# Tuning a nanobody against a putative pre-16S rRNA nuclease

The target is a putative pre-16S rRNA nuclease from Myxococcota.

Target sequence: MRRLGIDHGERRVGLALSDETGTFAHPFETWDRKDPKQLVARIAELVEREEVGEIVVGLPLHLDGREGASARRARKLAEALRERTGRPVILWDERLSSLAAERALREGGVKAKDQKGLVDRVAAALLLSSYLDSRQEP

Starting nanobody, numbered sequentially along its chain: QVQLVESGGGLVQAGGSLRLSCAASRSSLNIFVQGWYRQAPGKQRELVADIFYYGNGDYADSVKGRFTIARDNAKNTAYLQMNSLKPEDTAVYYCNALFIHRKLFLLWGQGTQVTVSS

The predicted pose of the binder on its target:
């Protein structure tokens, strides 16, 4: 089944899609975060159009595992998506995905100005890739 | 090891065209994004265009309408079609690719010279 990964940031939402078999994650789009109801509606349209079977929402815990405001917003988004789409919605630990995306680009020599729009959807793809790897058996 | 192999650079008159290619040495890589950058003498390296697995390419303002980026996902190869070339397009052009293999890696090609004469 195809899966959608969502990195729900403060200003932007990073999106990633898997292939139809749910094996490989790829960065998809970055959206400006406006209104929560509009976001949920727009994601629901994407879910139908791309025939998404499962949604993975990043859970941005503090490094010590505690939840803050961002994690609570992620949980609220997940509930709204379950209700609106009727699809399974998984919260997945993403504590380091955005930092890893930024580090890889910076250490590879991509200047901060050239990273615009890359980091959010790469982070979503890392998040989704991590989830997909956890579903594969040895 | 994975390498990016660039080709297609050279000398061309203003108004002419060139097509750059950037092929990954392994076609099985999960490449998130491929990009083209350029660096003219005495200047900082700048993004020219990049392209994700999904979607259309994105371009620097200075090249919009003249350059087109495309990728062949099956071959892990990116192409930069450069039309209506100007002397200010003269630079070393570098491709890069961000891919995942256990973790994220960013690779750069060796660079290819593009020289546009008046």
């Amino acid at each position: 089944m195809r899966r959608l990964g969502i990195d729900h940031g403060e200003r932007r939402v990073g999106l990633a899609l898997s292939d139809e078999t749910g094996t490989f994650a790829h960065p998809f789009e970055t959206w400006d975060r406006k209104d929560p109801k509009q976001l949920v509606a727009r994601i629901a349209e994407l879910v139908e159009r791309e025939e998404v079977g499962e949604i993975v929402v990043g859970l941005p815990l503090h490094l010590d595992g505690r939840e803050g405001a961002s994690a609570r917003r992620a949980r609220k988004l997940a509930e709204a998506l379950r209700e609106r789409t009727g699809r399974p919605v998984i919260l997945w630990d993403e504590r380091l995905s955005s930092l890893a995306a930024e580090r890889a680009l910076r250490e590879g020599g991509v200047k901060a100005k050239d990273q615009k729009g890359l980091v959010d959807r790469v982070a979503a793809a890392l998040l989704l890739s991590s989830y997909l790897d956890s579903r594969q058996e040895p | 090891q994975v390498q990016l192999v660039e080709s297609g650079g050279g000398l061309v008159q203003a108004g002419g065209s060139l097509r750059l290619s950037c092929a990954a040495s392994r076609s099985s890589l999960n490449i998130f994004v491929q990009g083209w950058y350029r660096q003219a003498p005495g200047k900082q390296r700048e993004l020219v265009a990049d392209i994700f697995y999904y979607g259309n390419g994105d371009y620097a303002d200075s090249v919009k309408g003249r350059f087109t980026i495309a990728r062949d996902n099956a071959k892990n190869t990116a192409y930069l079609q450069m039309n209506s070339l100007k002397p200010e397009d003269t630079a070393v052009y570098y491709c890069n690719a961000l891919f995942i293999h256990r973790k994220l890696f960013l690779l750069w090609g060796q660079g290819t010279q593009v020289t546009v004469s008046s």

All structures here, and all judgments of whether binding rises or falls, are computed rather than measured.

## Round 1: Position 54

In the model, does Y to F at position 54 tighten or loosen the complex? It tightens it greatly and becomes the baseline. Both rings pack from CDR2 against target strand residues L17, H26 and F28, so this largely hydrophobic patch may prefer a ring without a hydroxyl. Binder N56 also gains a hydrogen bond to the target's F28 backbone.

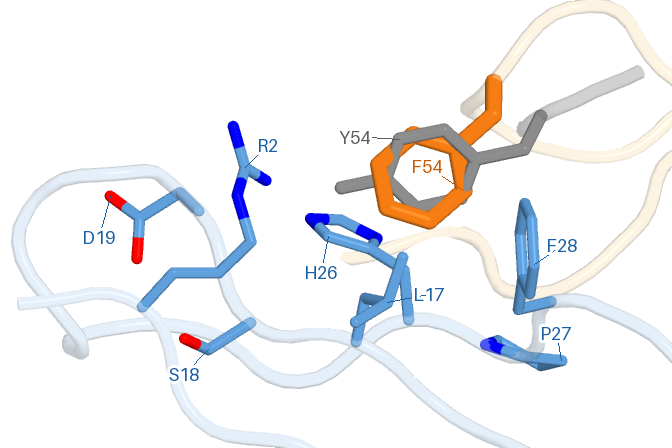
Y to F at position 54 near target L17, H26 and F28, with the old side chain gray, the new one orange and target residues blue. Throughout, dashed lines are the polar contacts of just the one model drawn; only those that persist from model to model count as bonds in the text.

## Round 2: Positions 53 and 54

Do Y to S at position 53 and F to L at position 54 make a better predicted binder? No, a far worse one. Binder S53 hydrogen-bonds to target H26 where tyrosine packed, while L54 keeps H26 but loses L17 and F28. Binder N30 and N56 lose hydrogen bonds too. Either substitution could be responsible.

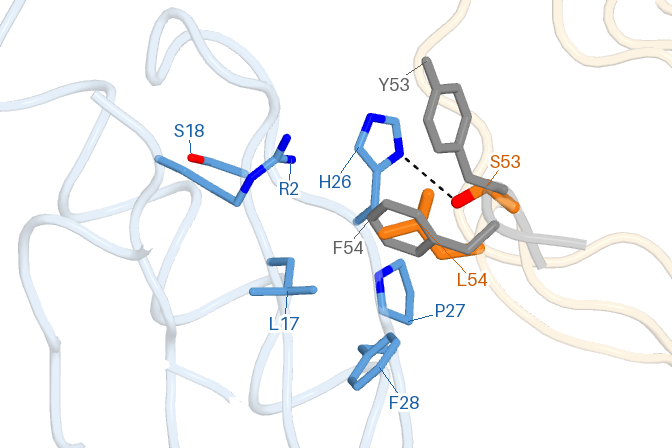
Y to S at position 53 and F to L at position 54, near target L17, H26 and F28.

## Round 3: Position 53

Which way does predicted binding move with Y to S at position 53 alone? Sharply downward. The tyrosine rests against target H26, and serine offers little surface to replace it. The model cannot place this variant reliably, so its contacts are unknown.

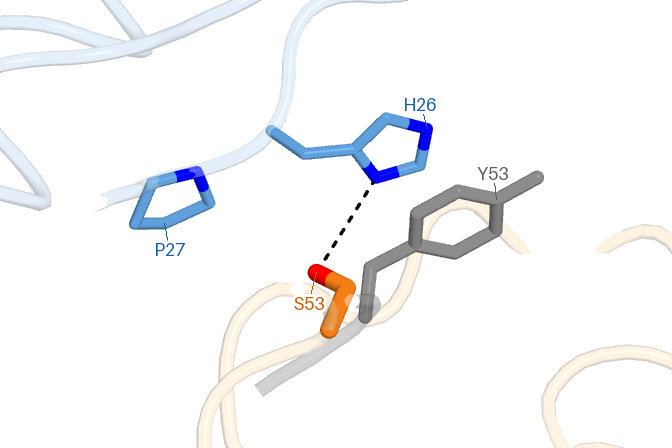
Y to S at position 53, near target H26 and P27.

## Round 4: Position 56

Does N to I at position 56 tighten or loosen the modelled complex? It loosens it. Isoleucine's side chain cannot supply the hydrogen bond that this CDR2 asparagine makes to the target's F28 backbone, and it finds no lasting contact. New contacts from binder Q44 to target K111 and binder L98 to target L105 apparently fail to compensate.

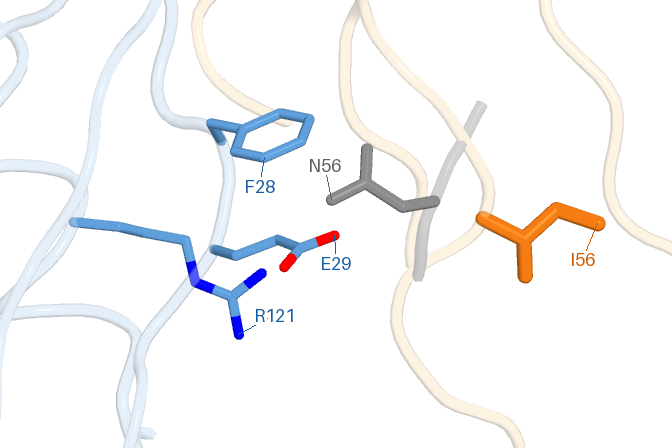
N to I at position 56, near target F28, E29 and R121.

## Round 5: Positions 53 and 54

Are Y to H at position 53 and F to V at position 54 predicted to improve the binder? No, they make it much worse. Binder H53 still packs against target H26, but V54 retains only target F28. Binder N56 loses its hydrogen bond, while Q44 gains one to target K111. Valine may be too short, though histidine could share the blame.

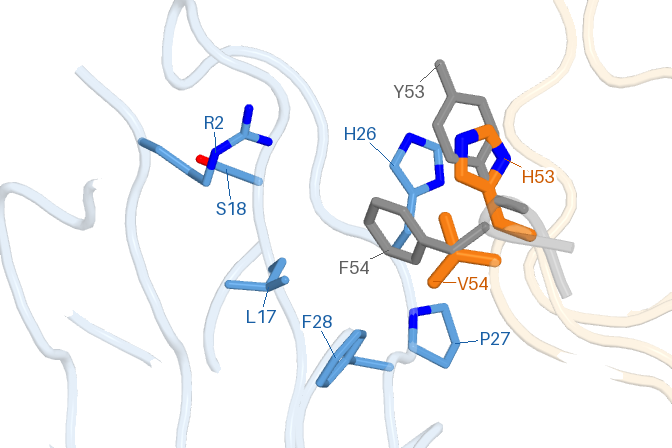
Y to H at position 53 and F to V at position 54, near target L17, H26 and F28.

## Round 6: Positions 32 and 106

Where does computed binding go with F to W at position 32 and L to V at position 106? Upward, and both join F54 in the baseline. In CDR1, tryptophan keeps phenylalanine's packing against target P27 and helix residues V122, A125 and L126. It adds a hydrogen bond to the target's A25 backbone, plausibly through its ring NH, while binder N30 loses one to target H26. In CDR3, valine touches target G108 as leucine did. The new bond is an appealing explanation, but neither substitution is tested separately.

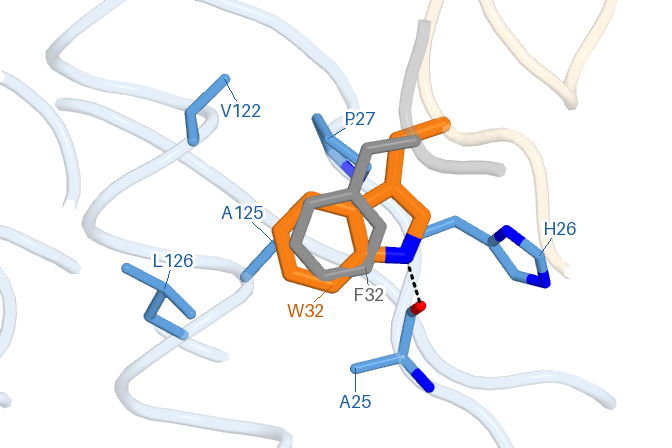
F to W at position 32, near target A25, P27, V122, A125 and L126.

## Round 7: Position 56

On this baseline, does N to I at position 56 tighten or loosen the predicted complex? It loosens it again. The bond to the target's F28 backbone disappears, as does a salt bridge between binder D58 and target R121. Asparagine may help position this stretch of CDR2.

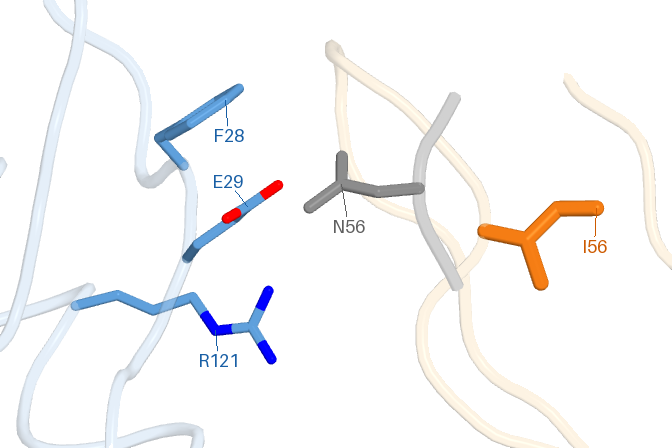
N to I at position 56, beside target F28, E29 and R121.

## Round 8: Position 57

Does G to P at position 57 make a better binder in the model? No, a far worse one. Neither residue holds a contact with the target, but neighboring binder N56 loses its hydrogen bond. Proline's rigid backbone probably disallows a CDR2 shape that glycine permits.

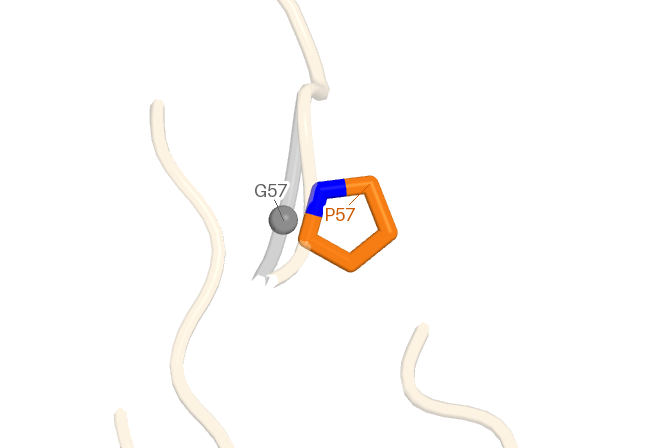
G to P at position 57, with no target residue close enough to draw.

## Round 9: Positions 30 and 104

Which direction does predicted binding take with N to M at position 30 and L to F at position 104? Downward. In CDR1, methionine packs against target F24 and H26, which asparagine only grazes. In CDR3, phenylalanine extends beyond leucine's contact with target A104 to A101, L105, V122 and L126. These broader contacts do not explain the decline.

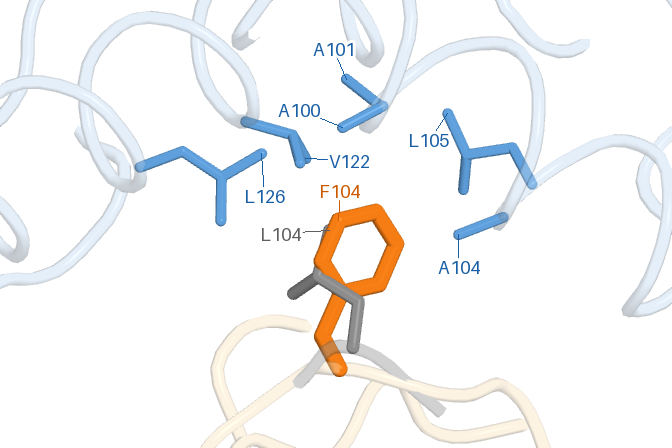
L to F at position 104, near target A101, A104, L105, V122 and L126.

## Round 10: Position 53

Does Y to S at position 53 tighten or loosen the current modelled complex? It loosens it greatly. Serine hydrogen-bonds to target H26, but the ring's packing is gone, along with binder N56's hydrogen bond. A small polar contact seems a poor exchange for an aromatic face.

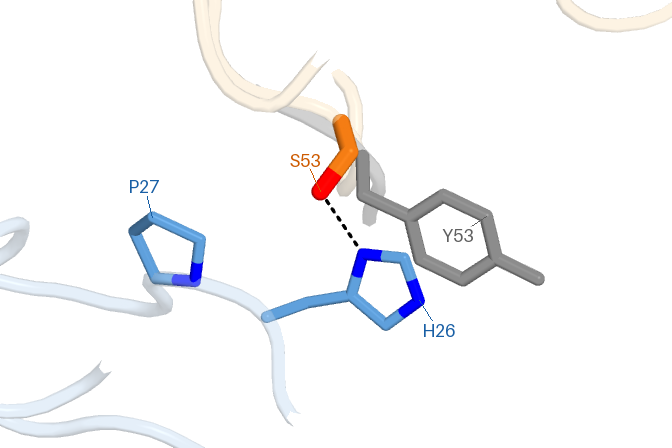
Y to S at position 53, beside target H26 and P27.

## Round 11: Position 33

Is V to I at position 33 expected to improve the binder? No, it makes it worse. This CDR1 valine packs against target L118, whereas the larger isoleucine only brushes P27, L118 and V122. The extra carbon may spoil a close fit.

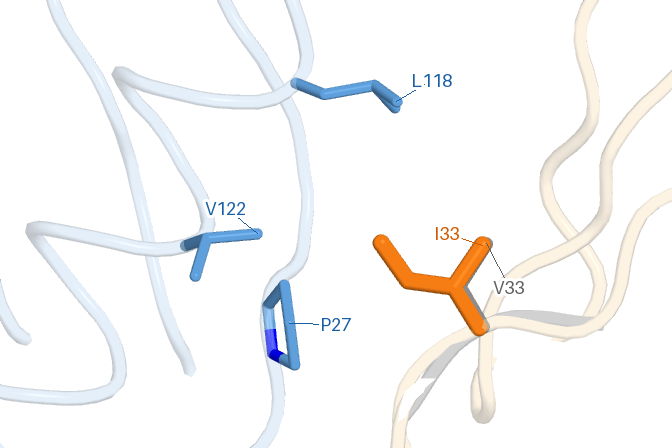
V to I at position 33, near target P27, L118 and V122.

## Round 12: Positions 52 and 104

How does computed binding move with F to D at position 52 and L to F at position 104? Steeply downward. In CDR2, aspartate gives up phenylalanine's packing against target P27, L118 and R121, and merely skims F28. Binder V33, N56 and D58 lose contacts, although F104 reaches more of the target's helices. A charge on this largely nonpolar surface is a plausible cause, but its effect is not isolated.

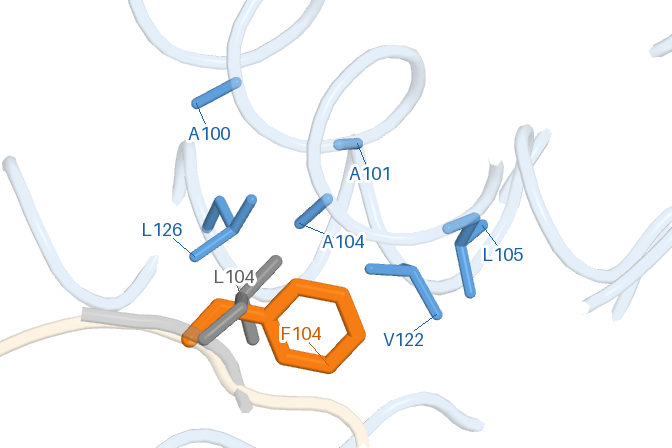
L to F at position 104, beside target A104, L105, V122 and L126.

## Round 13: Position 32

In the model, does W to M at position 32 tighten or loosen the complex? It loosens it substantially. Methionine keeps target P27 and A125 but loses V122, L126 and the bond to the A25 backbone. Binder N30 picks up target F24, A25 and H26, yet this seems no replacement for a broad ring bridging strand and helix.

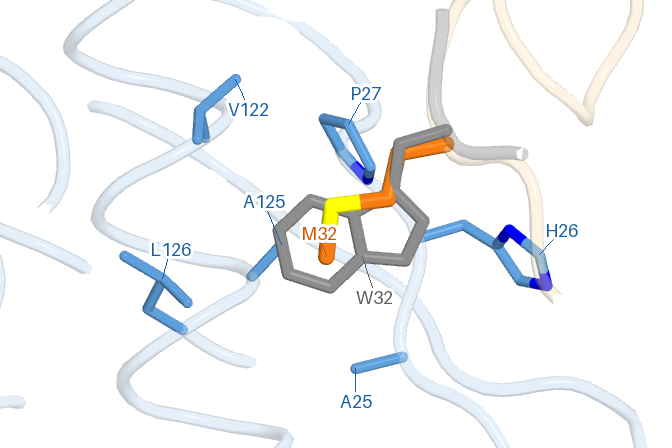
W to M at position 32, near target A25, P27, V122, A125 and L126.

## Round 14: Positions 54 and 106

Do F to V at position 54 and V to T at position 106 yield a better predicted binder? No, a much worse one. Binder T106 still touches target G108, but V54 keeps only target H26, and binder V33, N56 and D58 lose contacts. The missing ring is the likelier cause, though threonine's polarity may contribute.

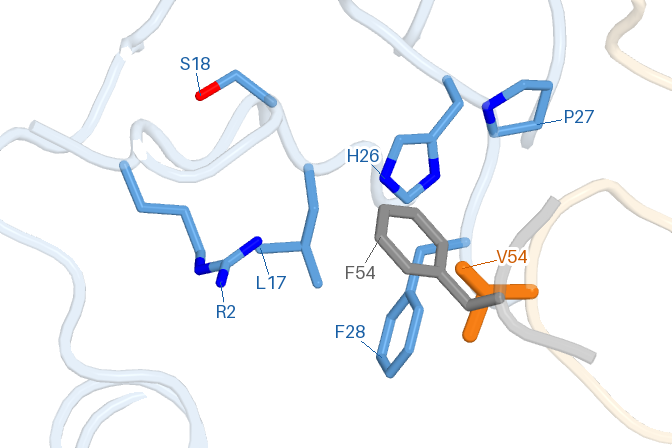
F to V at position 54, near target L17, H26 and F28.

## Round 15: Positions 32 and 52

Which way does modelled binding go with W to K at position 32 and F to Y at position 52? Downward. Lysine keeps target P27 and the A25 backbone bond but loses V122, A125 and L126, while tyrosine preserves phenylalanine's contacts. Binder I100 and L104 gain helix packing, and D58 loses its salt bridge. The hydrogen bond alone may be insufficient at position 32, though tyrosine could also matter.

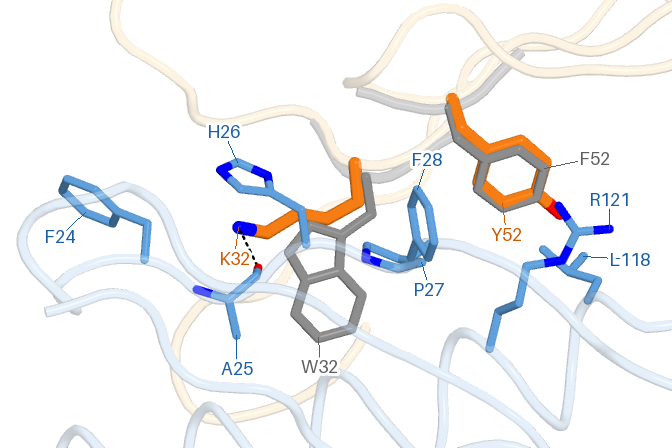
W to K at position 32 and F to Y at position 52, near target A25, P27, L118 and R121.

## Round 16: Position 56

Does N to V at position 56 tighten or loosen the computed complex? It loosens it. Like isoleucine, valine forfeits the bond to the target's F28 backbone, and binder D58 parts from target R121. Both are branched and nonpolar, which seems ill suited to this site.

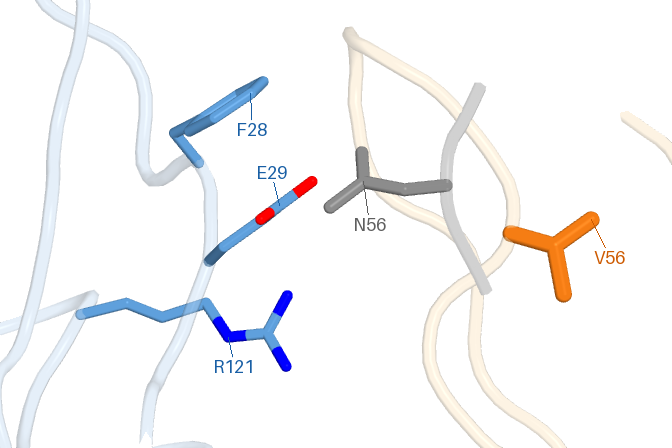
N to V at position 56, near target F28, E29 and R121.

## Round 17: Position 96

Does N to D at position 96 make a better predicted binder? No, a far worse one. Either CDR3 residue only grazes target V110, so direct contact explains little. Binder V33 and Y37 lose target L118 and D114, and N56 loses its hydrogen bond, while N30 gains contacts. The added charge may shift how the nanobody sits.

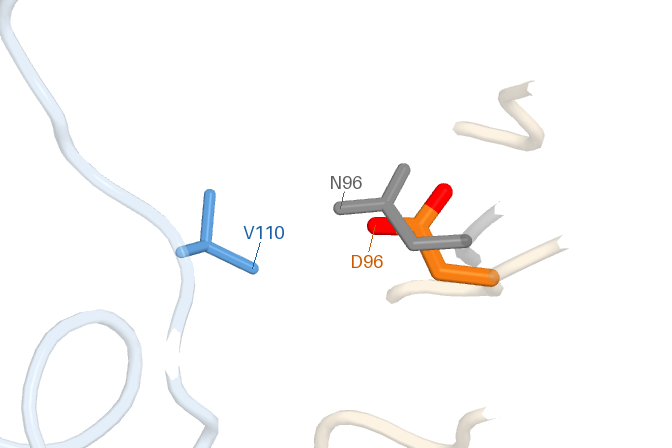
N to D at position 96, near target V110.

## Round 18: Position 52

Where does predicted binding move with F to I at position 52? Downward. Isoleucine keeps target P27 and R121 but misses L118. Binder V33, Y37 and F54 also lose packing, despite gains by N30 and W32. The ring's shape and reach appear to matter beyond its hydrophobicity.

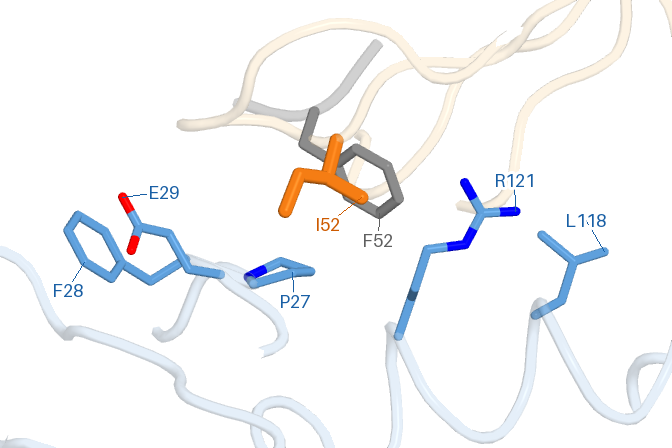
F to I at position 52, near target P27, L118 and R121.

## What this target wants

The best design comes from round 6 and carries Y to F at position 54, F to W at position 32 and L to V at position 106. Its interface is modelled with confidence, and its predicted binding is far better than the start's.

Its sequence: QVQLVESGGGLVQAGGSLRLSCAASRSSLNIWVQGWYRQAPGKQRELVADIFYFGNGDYADSVKGRFTIARDNAKNTAYLQMNSLKPEDTAVYYCNALFIHRKLFVLWGQGTQVTVSS

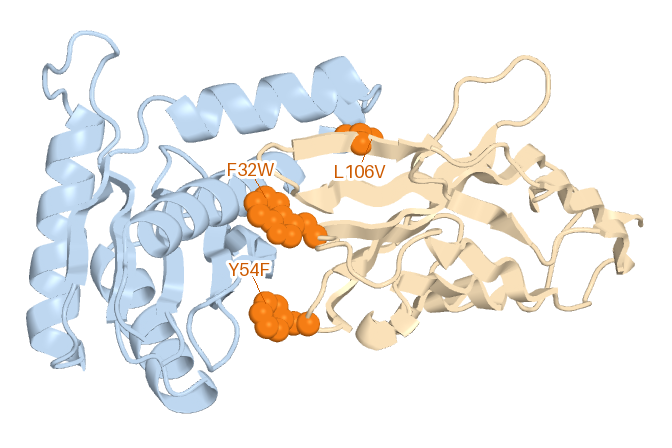
The whole final complex, with the target pale blue, the binder pale orange and side chains that differ from the start as orange spheres.

The predictions favor aromatic rings over the target's strands and adjoining helix. Binder W32 bridges target P27 to V122, A125 and L126 while bonding to the A25 backbone. Binder F52 covers target P27, L118 and R121, binder Y53 rests on target H26, and binder F54 spans target L17, H26 and F28.

Around these rings, they favor a compact valine at binder position 33, asparagine at 56 for the target's F28 backbone, glycine at 57 and neutral asparagine at 96. Binder D58 pairs with target R121, while binder L98, L104, V106 and framework residues Y37, R45 and W108 contact the helical side, though none is tested alone.

The predictions discourage replacing the rings with smaller or charged side chains, putting branched hydrophobic residues at binder position 56, stiffening 57 with proline, or adding negative charge at 96. Extra contacts alone do not ensure better predicted binding.